# Substitutions in a minibinder against an SgcJ/EcaC family oxidoreductase

The target was an SgcJ/EcaC family oxidoreductase.

Target sequence: MSRPVMSEQAASGEDLQAIEEIFGEIQAGVGEFDADRVGARFTANASFTTPAGQRFDGWEAVNAHHRRQLANPVEGFRTRIALERVTFPAPDTAVVFVRQYASTAAGDFANAGTWVLVKRDGGWWVHAVHNTNVATTG

Starting binder sequence: MVDYDKLSPEEKKEYDKLMRSMRRVKRWVRRVDKEIAEGTASEEDIPLVSLIYYMFNPDEVPD

All structures and binding effects here are model predictions, and experiments might show otherwise.

## Trial 1: Leu51Asn, Phe56Tyr and Glu60Asp

With Leu51Asn, Phe56Tyr and Glu60Asp together, predicted binding moved sharply downward, and the starting design remained the parent. Leu51, in binder helix 2, had rested against target Phe33, Val74 and Phe77. Asparagine kept only Phe77 and hydrogen-bonded to the target's Asn72 backbone. In the following binder loop, Tyr56 lost contact with target Asn133, while Asp60 settled against it. A polar residue probably suited the hydrophobic patch poorly, although Leu51Asn was not tested alone.

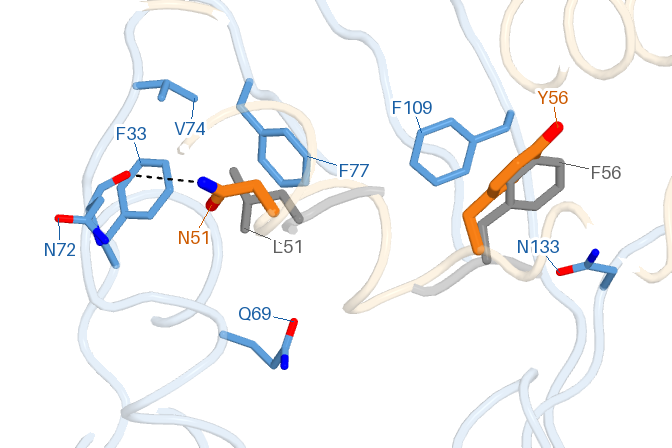
Leu51Asn and Phe56Tyr, with old side chains in gray, new ones in orange, and target residues including Phe33, Phe77 and Phe109 in blue. These views use one predicted model apiece and draw its polar contacts as dashes; the description keeps to bonds found in a majority of the models.

## Trial 2: Arg24Ser

Once Arg24Ser was made, the modelled interaction stayed about as strong as in the parent, which was retained. In binder helix 1, arginine had only grazed target Ala106 and Gly107, and serine still brushed Ala106. The long, charged side chain apparently contributed little.

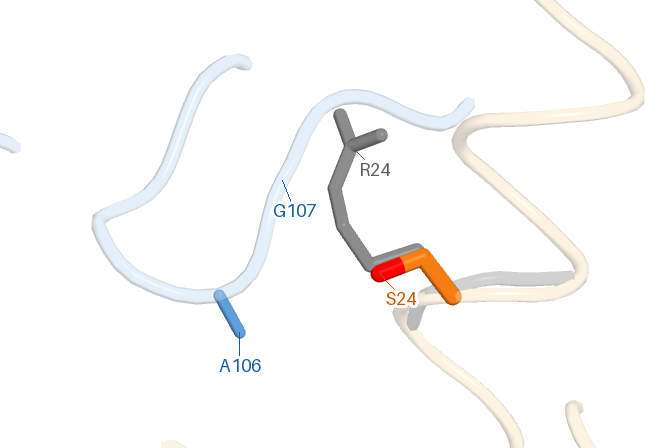
Arg24Ser with target Ala106 and Gly107.

## Trial 3: Phe56Glu

Benchmarked against the parent, Phe56Glu ranked far lower for predicted binding and was dropped. The binder's phenylalanine had lain against target Phe109 and Asn133. The variant could not be placed reliably, but exchanging an aromatic ring for a charge plausibly removed important nonpolar packing.

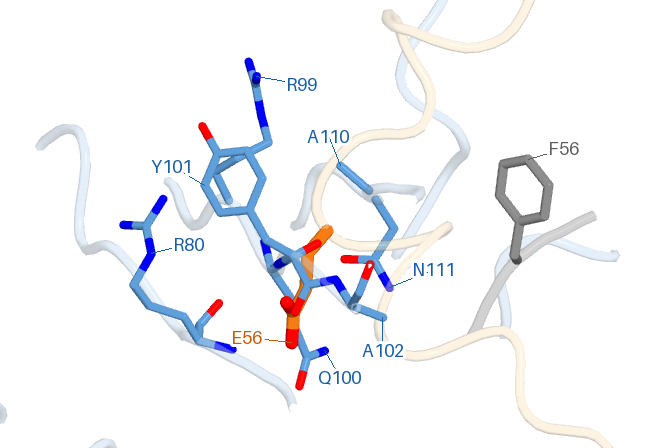
Phe56Glu laid onto the parent's pose, with target residues including Gln100, Ala110 and Asn111.

## Trial 4: Val2Met, Ser21Tyr and Phe56Tyr

When Val2Met, Ser21Tyr and Phe56Tyr went ahead, the parent remained by far the better predicted binder. Near the binder's N-terminus, Val2 had shared a backbone hydrogen bond with target Thr137, while Ser21 in helix 1 had bonded to the backbone of target Asp108. No dependable pose emerged to explain the loss. Phe56Tyr had now appeared in two unfavorable combinations, neither of which isolated its effect.

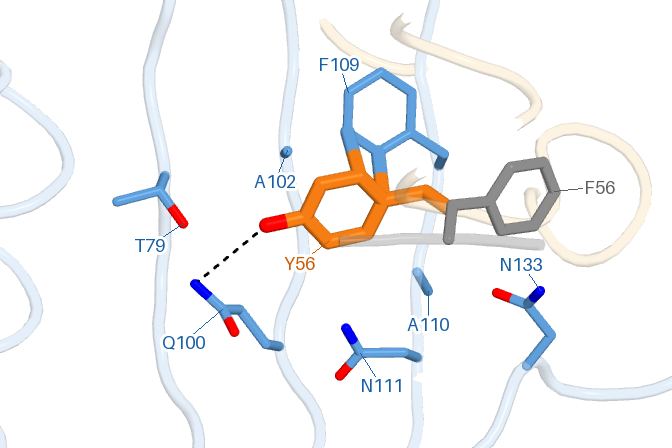
Phe56Tyr with target residues including Phe109, Asn111 and Asn133.

## Trial 5: Leu18Ile

For Leu18Ile, the model indicated impaired binding, and leucine was kept. Leu18, in binder helix 1, had contacted target Phe109 and Ala110, whereas isoleucine found no lasting partner. A new backbone hydrogen bond between binder Val2 and target Gly138 did not compensate. Because the two side chains are similarly hydrophobic, their different branching probably mattered.

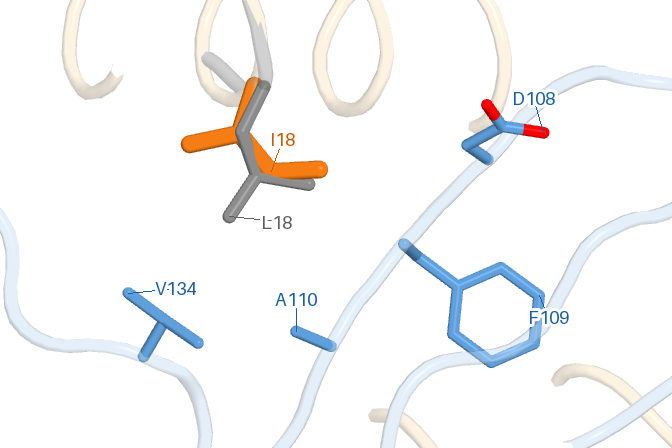
Leu18Ile with target Asp108, Phe109, Ala110 and Val134.

## Trial 6: Phe56Lys

When the binder took on Phe56Lys, the result was a large loss of predicted binding, and the parent stood. The variant's placement was uncertain. With both charges now disfavored, the likely problem was loss of the nonpolar ring beside target Phe109.

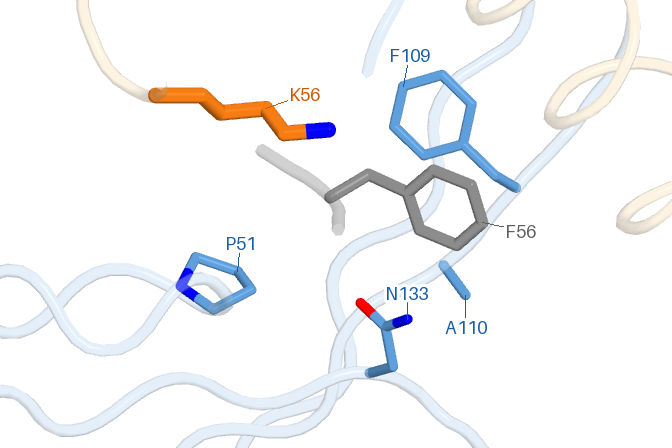
Phe56Lys laid onto the parent's pose, with target Pro51, Phe109, Ala110 and Asn133.

## Trial 7: Leu48Ser

Leu48Ser sent predicted binding steeply downward and was discarded. Leu48, in binder helix 2, had nestled against target Val74 and Thr104. The new contacts could not be established, but a small, polar serine would be expected to cover that surface poorly.

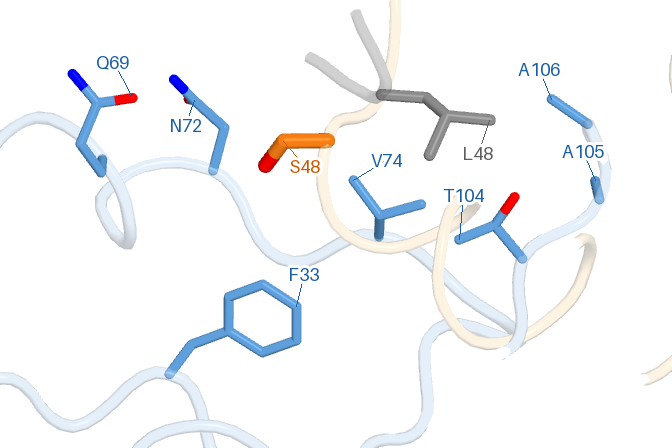
Leu48Ser laid onto the parent's pose, with target residues including Val74 and Thr104.

## Trial 8: Glu60Gln

Once Glu60Gln was made, the computed interaction was strengthened, and the variant became the parent. In the binder's C-terminal loop, both side chains only skimmed target Asn133. Elsewhere, binder Leu18 lost contact with target Ala110, and binder Met55 with target Thr79. The contacts did not explain the gain, though removing a negative charge may have helped.

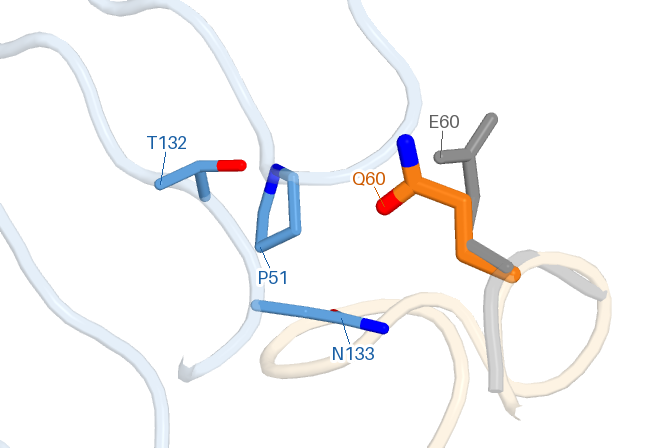
Glu60Gln with target Pro51, Thr132 and Asn133.

## Trial 9: Tyr15Trp, Trp28Met and Ile52Met

Compared with the parent, the variant carrying Tyr15Trp, Trp28Met and Ile52Met ranked lower for predicted binding and was set aside. In binder helix 1, Trp15 spread over target Val134, Ala135 and Thr136 but lacked tyrosine's hydrogen bond to the Ala135 backbone. Binder Met28 preserved the contact with target Ala106. In helix 2, Met52 reached target Thr104 as well as Phe109, while binder Leu48 lost target Val74. The losses may have outweighed the added packing, but no single substitution could be blamed.

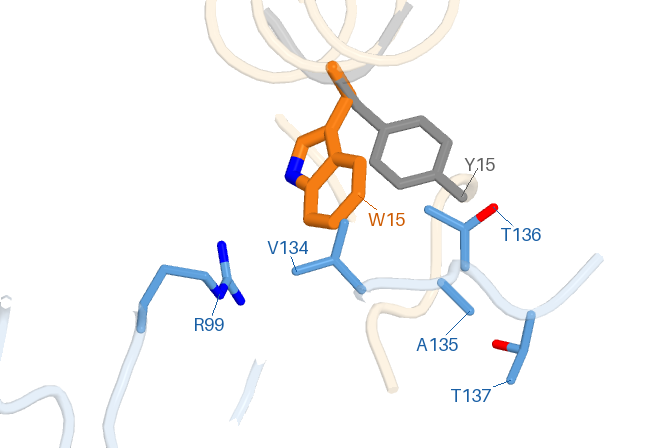
Tyr15Trp with target residues including Val134, Ala135 and Thr136.

## Trial 10: Asn57Leu

Introducing Asn57Leu left the parent in place as much the better predicted binder. Asn57, in the loop after binder helix 2, had fitted against target Pro51 and Ala52 and used its backbone to hydrogen-bond with target Asn133. Leucine lost that bond and made only glancing contact, and binder Met55 parted from target Ala102 and Phe109. The disturbance thus seemed to spread beyond the loop.

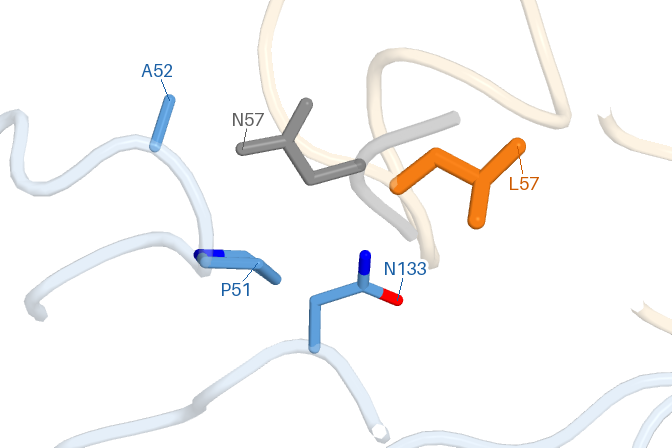
Asn57Leu with target Pro51, Ala52 and Asn133.

## Trial 11: Asn57Thr

The model's output for Asn57Thr was impaired binding, so asparagine stayed. Threonine kept the backbone hydrogen bond to target Asn133 and added another to that residue, but gave up target Pro51 and Ala52. As with Asn57Leu, binder Tyr15 lost its bond to target Ala135. Holding Asn133 may explain why threonine cost less than leucine, although neither reproduced asparagine's fit.

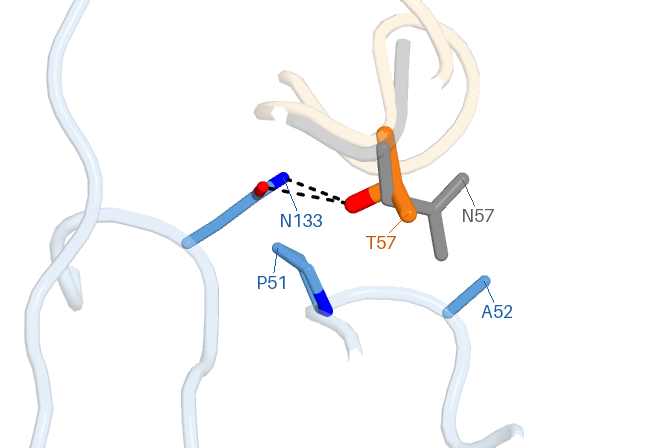
Asn57Thr with target Pro51, Ala52 and Asn133.

## Trial 12: Leu18Asn, Arg24His and Pro62Phe

Giving the binder Leu18Asn, Arg24His and Pro62Phe resulted in a large loss of computed binding, and none was carried forward. Binder His24 gained a hydrogen bond to the target's Ala106 backbone. However, binder Asn18 lost target Phe109, Phe62 in the binder's tail lost target Thr136, and binder Tyr15 no longer bonded to target Ala135. The result was consistent with a need for Leu18, without isolating it.

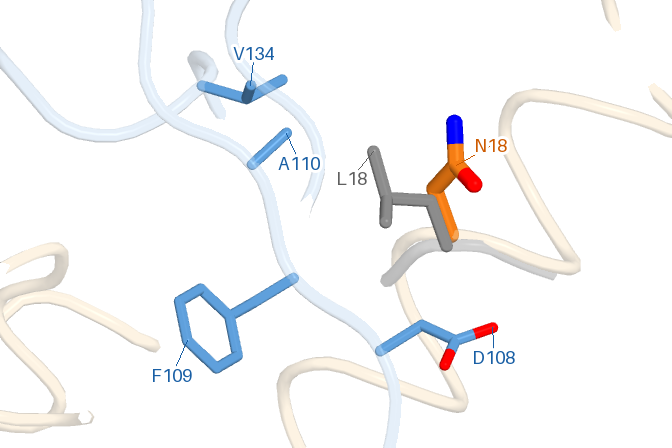
Leu18Asn with target Asp108, Phe109, Ala110 and Val134.

## Trial 13: Met19Ala

Met19Ala moved predicted binding upward and joined Glu60Gln in the parent. In binder helix 1, alanine maintained methionine's contact with target Thr136, and binder Met22 now reached that threonine too. The smaller, helix-favoring side chain may have let the target loop settle closer.

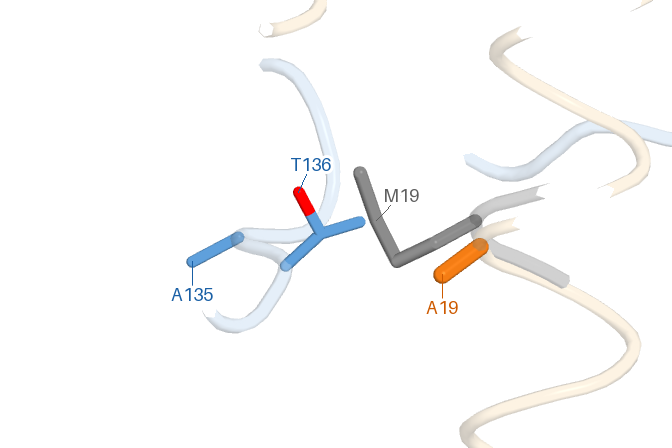
Met19Ala with target Ala135 and Thr136.

## Trial 14: Leu18Glu

Once Leu18Glu was made, the predicted interaction was severely undermined, and the parent was kept. Glutamate abandoned target Phe109 and merely brushed target Arg99, while binder Ser21 lost its packing against target Asp108. A charge at this nonpolar contact probably cost more than isoleucine's change of shape had.

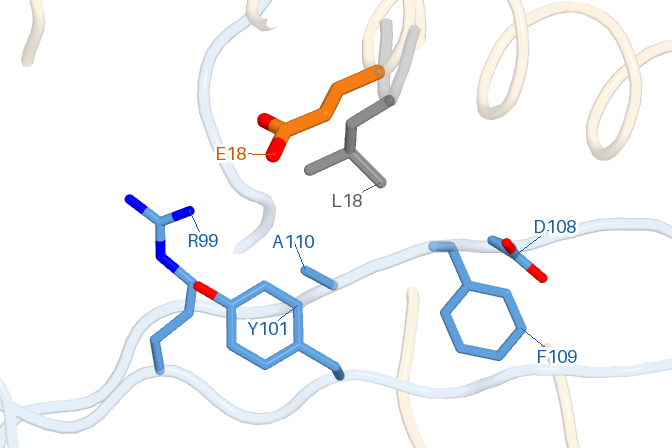
Leu18Glu with target residues including Arg99, Asp108 and Phe109.

## Trial 15: Met22Gln, Trp28Phe and Met55Leu

Set against the parent, the combination of Met22Gln, Trp28Phe and Met55Leu ranked higher for predicted binding, and all three were carried forward. In binder helix 1, Gln22 left target Thr136, stayed against Phe109, and hydrogen-bonded to the target backbone at Ala110 and Val134. Binder Phe28 still covered target Ala106. In helix 2, Leu55 gave up target Gln100 and Ala102 but kept Phe77, Phe109 and its backbone bond to Asn111. Glutamine's amide may have helped by satisfying exposed backbone groups, but the three effects were not separated.

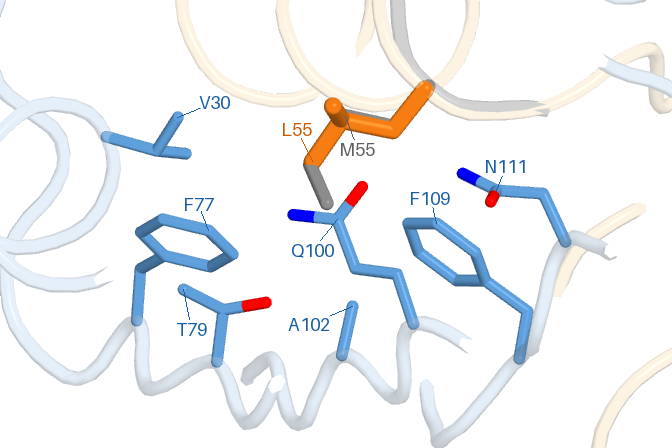
Met55Leu with target residues including Phe77, Phe109 and Asn111.

## Trial 16: Leu55Tyr

When Leu55Tyr went ahead, the parent was still the far better predicted binder and was retained. Tyrosine kept leucine's contacts, reached target Val30, Gln100 and Ala102, and hydrogen-bonded to target Thr79. However, binder Gln22 lost its bond to target Val134, and binder Tyr54 separated from target His65. The rigid, bulky ring may have gained its contacts by displacing other parts of the interface.

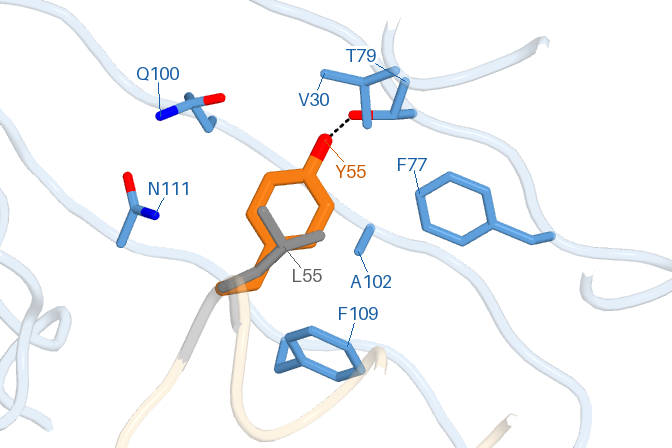
Leu55Tyr with target residues including Val30, Phe77, Thr79 and Gln100.

## What the predictions favored

The best design came from trial 15 and carried Met19Ala, Met22Gln, Trp28Phe, Met55Leu and Glu60Gln. Its predicted binding was far better than that of the starting design, and its interface was modelled with confidence.

Final binder sequence: MVDYDKLSPEEKKEYDKLARSQRRVKRFVRRVDKEIAEGTASEEDIPLVSLIYYLFNPDQVPD

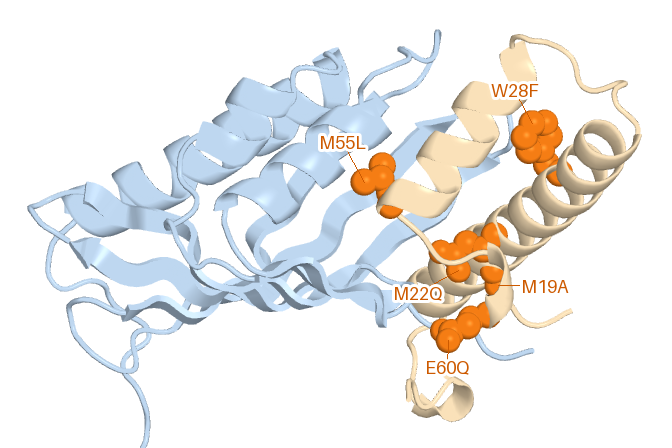
The final complex, with the target in pale blue, the binder in pale orange, and side chains that differ from the start as orange spheres.

The predictions favored a binder that covered target Phe109, Phe77 and Val74 with well-fitted nonpolar side chains. Single substitutions supported leucine at binder positions 18 and 48, phenylalanine at 56, and leucine over tyrosine at 55. Binder Leu51 and Ile52 shared this surface but were changed only in combinations, while Val25 and Tyr54 made contacts that went untested.

Around that core, the preferred binder formed hydrogen bonds through Tyr15, Ser21, Gln22 and Asn57, often to the target backbone. It had a small alanine at 19 and a neutral glutamine at 60, while position 24 appeared tolerant. The predictions disfavored charge at 56, glutamate or isoleucine at 18, serine at 48, and leucine or threonine at 57. Extra contacts were no guarantee of better predicted binding when established ones were lost.